# Sequence variants of a minibinder against a Sarcocystidae kinesin-associated protein

The target was a kinesin-associated protein from Sarcocystidae.

Target sequence: MVKRGIIPLLVDSLNRKQRDLVHVCISFLWKLSVMNKNKDEIVKCGFLSKATHLLQTFLEKTSCTAPTITVLLKTLYNLSFDPAIAADMVDCGILSRVADLVAIPAVRPAAIRVLYQLTIEARGSSLLTFHKSGIPLLLDIAAATPKDACINE

Starting binder sequence: SLIPKLLELLKSIEALVEKAEEKAKKSPPKTRRILASLIKRLIKLAYRAVTLVKTAMDDDSPENIAYAARQREKIIAEVEQVAREVDAQ

A model of the two together, with the target as the first chain:
Amino acid sequence: MVKRGIIPLLVDSLNRKQRDLVHVCISFLWKLSVMNKNKDEIVKCGFLSKATHLLQTFLEKTSCTAPTITVLLKTLYNLSFDPAIAADMVDCGILSRVADLVAIPAVRPAAIRVLYQLTIEARGSSLLTFHKSGIPLLLDIAAATPKDACINE
Amino acid sequence: SLIPKLLELLKSIEALVEKAEEKAKKSPPKTRRILASLIKRLIKLAYRAVTLVKTAMDDDSPENIAYAARQREKIIAEVEQVAREVDAQ
């Protein structure tokens, strides 16, 4: 019963072709991701792999809408506060795809917040990827307003 | 059609979970325990709703659509009951 709870069902639903269903499922996962106790289960169910695919299809202009990607980025932002998950996000290629999203105005604010977290929580990975990130990306991060985090670190 | 109605139901369940969680943050321990129980009921209802959406998408026979419509009405009634209980806290 526990293995068939709501989180596995929501993450599994992200494979569906029906964009409205996918959007509602991501929105539900977004709210669940606020709770630290849910973060490990979301990732265990394969959320990062499915997120990577959704980001790619949006970058290729083949399916997802900006509102859906925005909610996806908000979910990734919540997960990125866990350092192990942030490292996994870098390892599975989410960093590079989010960096590409910065160029798209509709999703840029959410994308910059994720990039900011990944450069903090995965600091070693950021330093090791100098050839993959450039001064323009660092300037975009520095120009970002971490307004959602009222308490600056 | 039935699929959009089921998706709207799922959205309403999510909104009520959020409402209950926000209320629980501001509540004394006894009320927080009641709200936590209501949230568990809502999660079970969300599970049923997602399952109905998927089965209705996979099987559009008149028999299955009628079944899913009846189940939607039952879930709505339970969600409305939980909403009243959340508001009473």
């Amino acid at each position: 019963m526990v293995k068939r709870g709501i989180i596995p069902l929501l993450v599994d639903s992200l494979n569906r072709k029906q964009r409205d269903l996918v959007h509602v499922c991501i929105s539900f996962l977004w709210k669940l991701s606020v709770m630290n106790k849910n973060k490990d289960e979301i990732v265990k169910c394969g959320f990062l792999s499915k997120a990577t695919h959704l980001l790619q299809t949006f970058l290729e202009k083949t399916s997802c809408t900006a509102p859906t990607i925005t909610v996806l980025l908000k979910t990734l932002y919540n997960l990125s506060f866990d350092p192990a998950i942030a490292a996994d996000m870098v390892d599975c290629g989410i960093l590079s795809r989010v960096a590409d999203l910065v160029a798209i105005p509709a999703v840029r604010p959410a994308a910059i917040r994720v990039l900011y977290q990944l450069t903090i929580e995965a600091r070693g990975s950021s330093l090791l990827t100098f050839h993959k990130s450039g001064i323009p990306l660092l300037l975009d991060i520095a120009a970002a307003t971490p307004k959602d985090a009222c308490i600056n670190e | 059609s039935l699929i959009p109605k089921l998706l709207e139901l799922l959205k309403s369940i999510e909104a009520l979970v959020e409402k209950a969680e926000e209320k629980a943050k501001k509540s004394p321990p006894k009320t927080r325990r009641i709200l936590a129980s209501l949230i568990k009921r809502l999660i079970k209802l969300a599970y049923r709703a997602v399952t109905l959406v998927k089965t209705a998408m996979d099987d559009d026979s008149p028999e299955n659509i009628a079944y899913a419509a009846r189940q939607r009405e039952k879930i709505i009634a339970e969600v409305e009951q939980v909403a009243r209980e959340v508001d009473a806290q």

No experimental measurements were used, and all structures and binding effects described here were computational predictions.

## 1. L10→R and Y47→M

Were the binder to take on L10→R and Y47→M, the predicted result would be a large loss of binding. In the starting design, L10 on the binder's first helix lay against target V24 and F28, while Y47 on its second helix covered target G5, I6 and L9. The mutant could not be placed reliably on the target. Arginine probably brought a charge into a nonpolar patch, and methionine lacked tyrosine's broad ring, but the two effects could not be separated. The starting design remained the current lead.

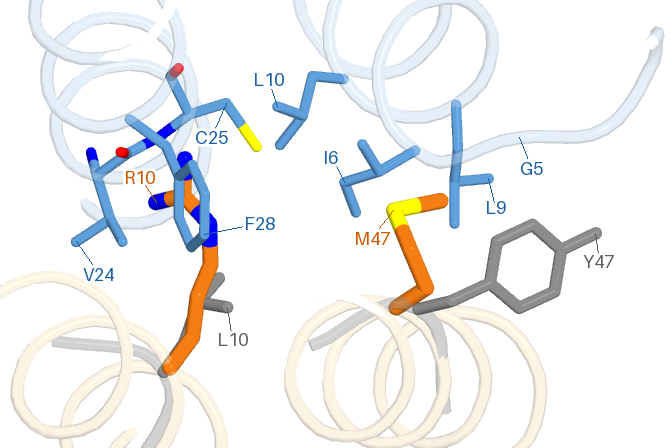
L10→R and Y47→M overlaid on the earlier pose, with old side chains in gray, new ones in orange, and target residues including I6, L9, V24 and F28 in blue. The close-ups each come from a single predicted structure, whose polar contacts are dashed; the discussion ignores those that don't recur across predictions.

## 2. V53→I

V53→I: essentially no change in predicted binding. Valine at this second-helix position touched target L21, and isoleucine did the same. Both are branched and hydrophobic, and the extra carbon apparently fitted without reaching a new partner. The mutation was not retained.

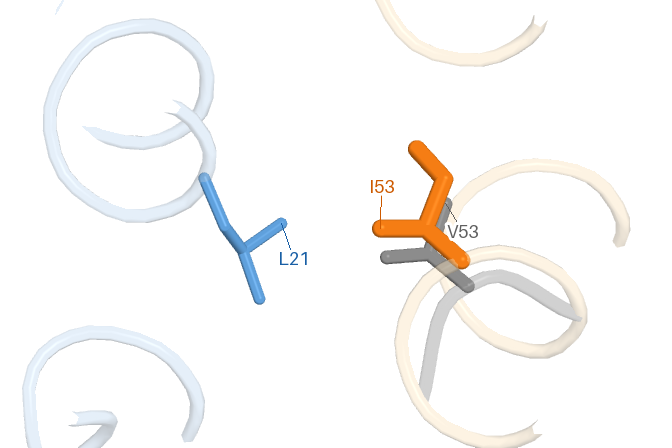
Binder V53→I beside target L21.

## 3. L7→Y and M57→R

With L7→Y and M57→R, the mutant's modelled grip on the target was far looser than before. Binder L7, on the first helix, had met target D20 and L21, and binder M57, on the second, had met target Q18 and L21. No dependable arrangement emerged for the mutant, which was discarded. Replacing the nonpolar side chains around target L21 with a bulky ring and a charged group may have spoiled the fit, although either alone could have been responsible.

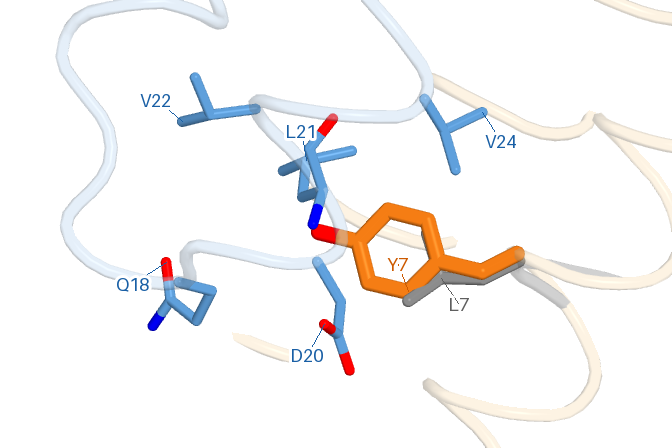
Binder L7→Y superimposed on the earlier pose, with target Q18, D20, L21 and V24.

## 4. E14→L and E18→S

Introducing E14→L and E18→S into the binder's first helix greatly raised its predicted affinity. Binder E14 had rested against target F28 and K31, whereas leucine lay against target S27 and F28, plausibly a better match for the aromatic ring than a carboxylate. Binder E18 had formed a salt bridge with target K31, and serine replaced it with a hydrogen bond.

Elsewhere, binder E21 took over the charge pairing with target K31, binder I13 reached target F28, and binder K54 met target L9. The gain may have reflected this whole rearrangement and could not be assigned to either mutation. Both were carried into the current lead.

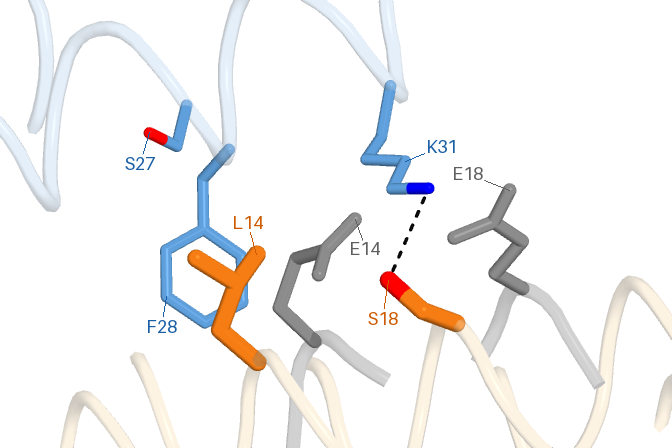
Binder E14→L and E18→S with target S27, F28 and K31.

## 5. E21→K and K54→G

Should E21→K and K54→G be adopted, the prediction was that the target would be held far more weakly. Binder E21 had paired with target K31. Binder K54, on the second helix, had touched target L9 and the similarly charged R16 while forming a salt bridge with target D12. The mutant's contacts were too uncertain to read. Lysine could have repelled target K31, while glycine removed a side chain and may have destabilized the helix. Neither mutation was kept.

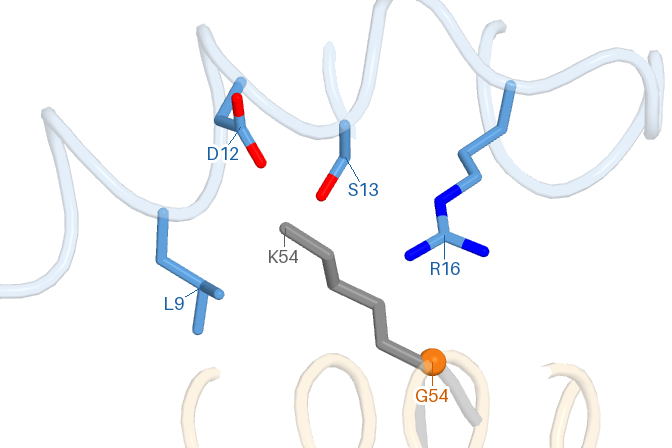
Binder K54→G laid over the earlier pose, with target L9, D12, S13 and R16.

## 6. Y47→W

The Y47→W form of the binder was predicted to grip the target much less tightly, and it was set aside. Tyrosine had fitted against target G5, I6 and L9, but tryptophan yielded no trustworthy bound structure. Glycine lets a neighbouring ring approach the backbone closely, so the surface around target G5 may have suited tyrosine while leaving too little room for the larger indole.

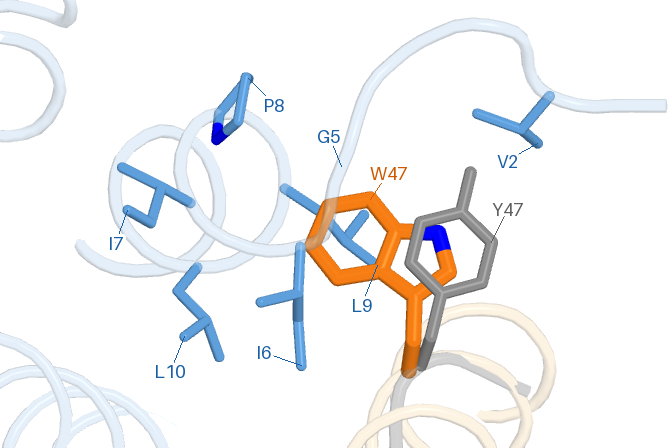
Binder Y47→W on the earlier pose, with target residues including G5, I6 and L9.

## 7. M57→K and D58→E

Were the second helix to take on M57→K and D58→E, the expected result would be a large loss of binding. Lysine kept methionine's contact with target Q18 but lost that with target L21, while glutamate preserved aspartate's salt bridge with target R16. A positive charge near target L21 and R16 was a plausible liability, though a cost from the longer acid could not be excluded. The current lead was unchanged.

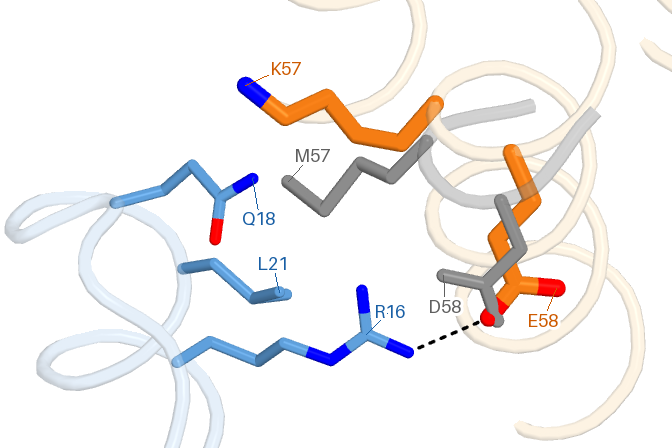
Binder M57→K and D58→E with target R16, Q18 and L21.

## 8. K11→Y

K11→Y: a far worse binder by prediction. Lysine at this first-helix position had leaned on target V24, presumably through its flexible hydrocarbon stem. The mutant had no well-defined placement and was dropped. A rigid ring may have fitted poorly here, and the mutation also removed a positive charge from the vicinity of target D20.

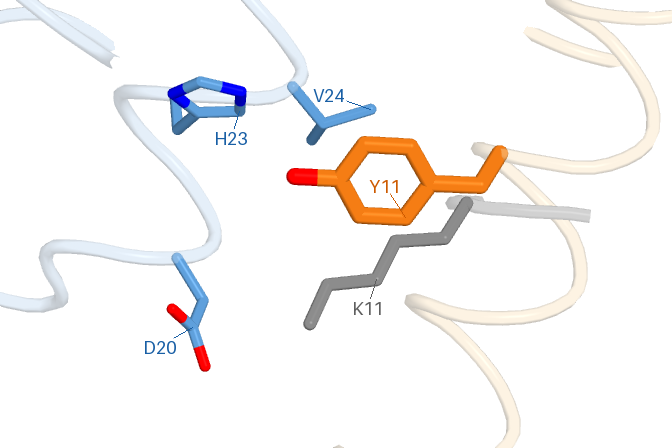
Binder K11→Y with target D20, H23 and V24.

## 9. K11→R and E21→D

With K11→R and E21→D, the mutant's computed grip was much looser than the current lead's. Both mutations conserved charge, and arginine still touched target V24. The shorter aspartate, however, no longer paired with target K31, and the hydrogen bond from binder S18 to that lysine also disappeared. This suggested that reach mattered as well as charge at binder position 21, although arginine may have contributed. The pair was not retained.

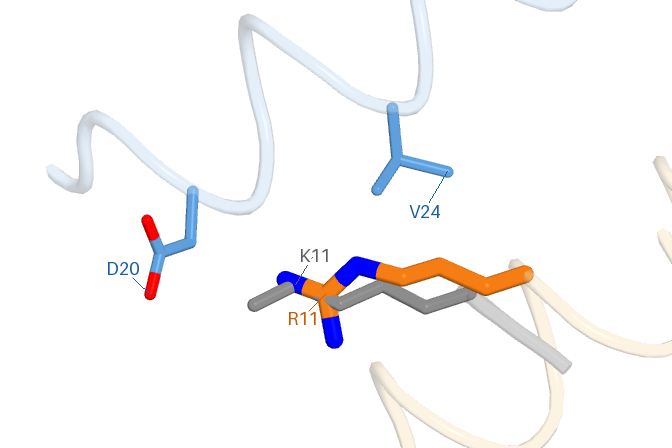
Binder K11→R beside target D20 and V24.

## 10. K25→H

Introducing K25→H into the binder raised its predicted affinity, and this mutant became the current lead. Neither lysine nor histidine made a persistent target contact from this first-helix position. Binder V50, on the other helix, newly touched target C25, but the contacts did not explain how the mutation produced the improvement.

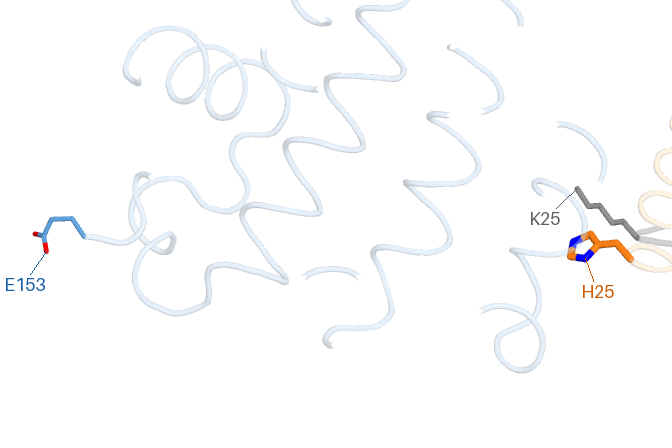
Binder K25→H with target E153.

## 11. V50→W and M57→W

Should V50→W and M57→W be adopted, the target would be expected to be held far more weakly. Binder V50 had sat against target L9 and C25, and binder M57 against target Q18 and L21. No convincing complex was obtained with the tryptophans. One or both probably crowded the second helix away from the target, and the mutant was rejected.

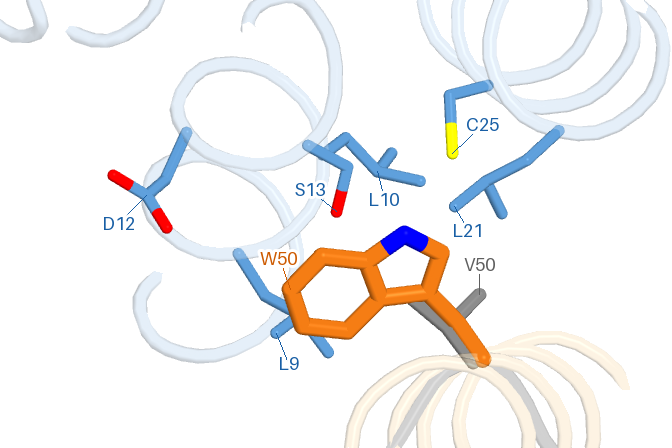
Binder V50→W overlaid on the earlier pose, with target residues including L9, L10, L21 and C25.

## 12. L7→I and V50→L

The form of the binder carrying L7→I and V50→L was predicted to grip the target more tightly. Isoleucine kept the contacts with target D20 and L21. Leucine at binder position 50 kept target L9 and C25 and also reached target L10, suggesting that it filled a hydrophobic recess more fully, although its effect was not isolated. Binder K54 meanwhile lost its salt bridge with target D12, along with its contact with the like-charged target R16. Both mutations entered the current lead.

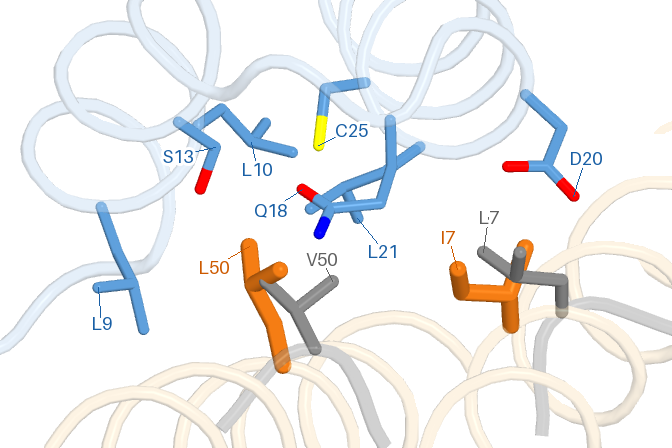
Binder L7→I and V50→L with target L9, L10, D20, L21 and C25.

## 13. L10→R and D58→F

Were the binder to acquire L10→R and D58→F, the computed result would be a severe loss of binding. Binder L10 had contacted target V24 and F28, and binder D58 had paired with target R16. The mutant's position on the target was unresolved, and it was not kept. As in the first mutant, arginine in a hydrophobic patch was a likely cause, but it again came with another mutation, here one that removed an acid.

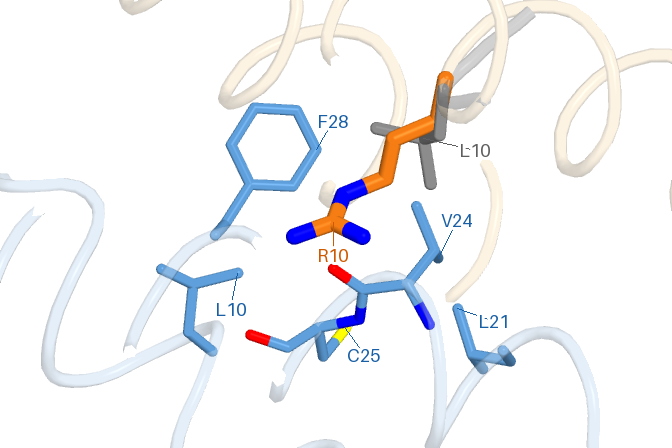
Binder L10→R superimposed on the earlier pose, with target L21, V24, C25 and F28.

## 14. D58→V

D58→V: about the same predicted binding. Valine gave up the salt bridge with target R16 and found no lasting partner. Binder M57 also lost contact with target L21, while binder K54 regained its salt bridge with target D12, perhaps in compensation. The acid thus appeared dispensable, which strengthened the suspicion of L10→R in the preceding mutant. The current lead kept D58.

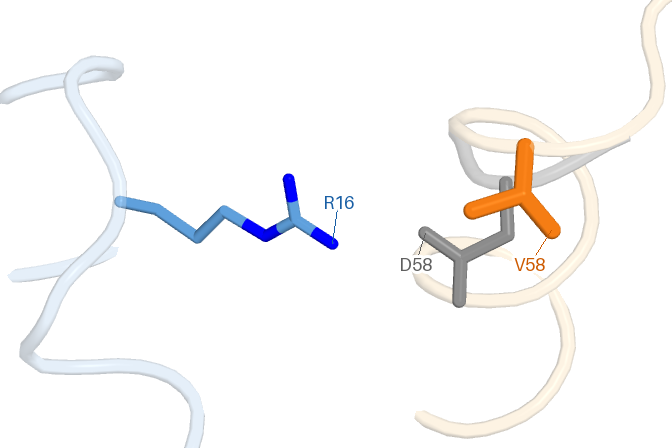
Binder D58→V with target R16.

## 15. T51→W and M57→F

With T51→W and M57→F, the mutant's modelled grip was not appreciably tighter or looser than before. Threonine, on the second helix, had only grazed target L9, whereas tryptophan rested against it. Phenylalanine kept methionine's contacts with target R16 and Q18 but not L21, and binder D58 lost its salt bridge with target R16. Gains and losses may have cancelled, or each may have mattered little. Neither mutation was carried forward.

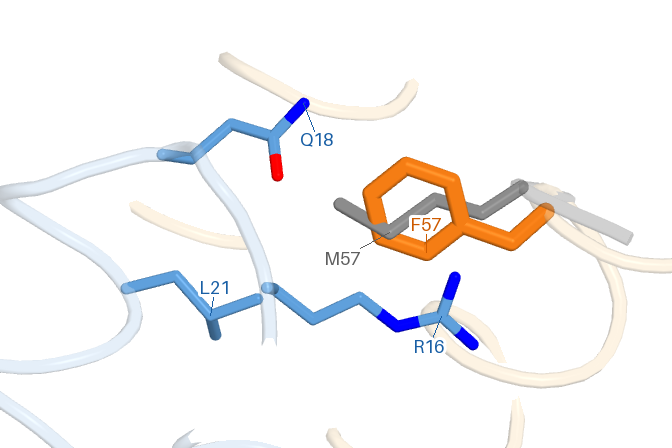
Binder M57→F with target R16, Q18 and L21.

## 16. E21→K and L50→F

Introducing E21→K and L50→F into the binder sharply lowered its predicted affinity. Binder E21 had lain against target K31 in a salt bridge, and binder L50 had nestled among target L9, L10 and C25. The mutant gave no reliable binding geometry and was discarded. Charge repulsion and an oversized ring were both consistent with earlier mutants, but their shares of the loss remained unknown.

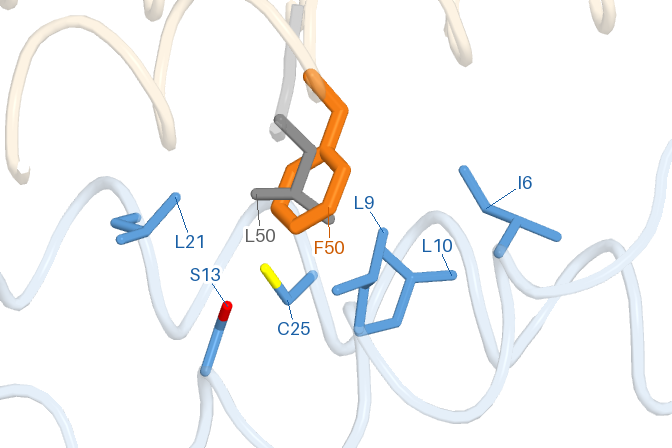
Binder L50→F laid over the earlier pose, with target residues including L9, L10 and C25.

## The resulting design and the target's preferences

The best design overall carried L7→I, E14→L, E18→S, K25→H and V50→L. It was predicted to bind far better than the starting design, and its interface was modelled with confidence.

Final binder sequence: SLIPKLIELLKSILALVSKAEEKAHKSPPKTRRILASLIKRLIKLAYRALTLVKTAMDDDSPENIAYAARQREKIIAEVEQVAREVDAQ

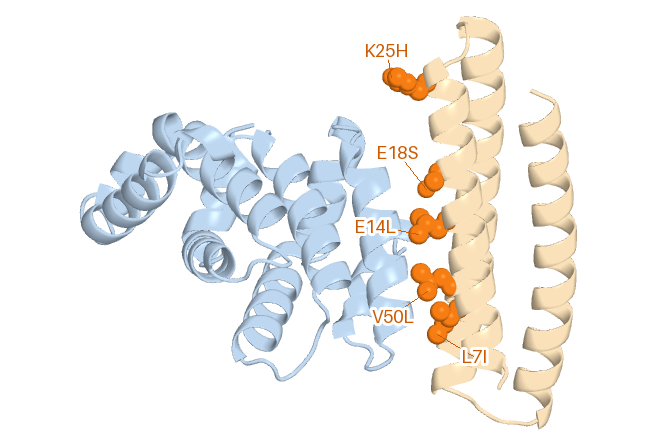
The whole final complex, with the target in pale blue, the binder in pale orange and side chains differing from the start as orange spheres.

The predictions favored a hydrophobic face spread across two binder helices. Binder L10, I13, L14, I43 and A46 surrounded target F28, while binder I7, V53 and M57 gathered around target L21. Binder Y47 covered target G5, I6 and L9 and hydrogen-bonded to the backbone of target R4. A medium-sized aliphatic residue, leucine, appeared to suit binder position 50, against target L9, L10 and C25.

Around this face, the favored design matched target charges with polar side chains of suitable length. Binder S18 and E21 engaged target K31, and binder K11 paired with target D20 while touching target V24. Histidine was preferred to lysine at binder position 25 for no evident reason, whereas the salt bridge from binder D58 to target R16 seemed optional.

In the binder, the predictions tolerated isoleucine at 53, valine at 58, and tryptophan at 51 together with phenylalanine at 57. They argued directly against tryptophan at 47 and tyrosine at 11. Less certainly, because the evidence came from paired mutations, they favored avoiding positive charge at 10 and 57, aromatic bulk at 7 and 50, glycine at 54, and a shortened or charge-reversed side chain at 21.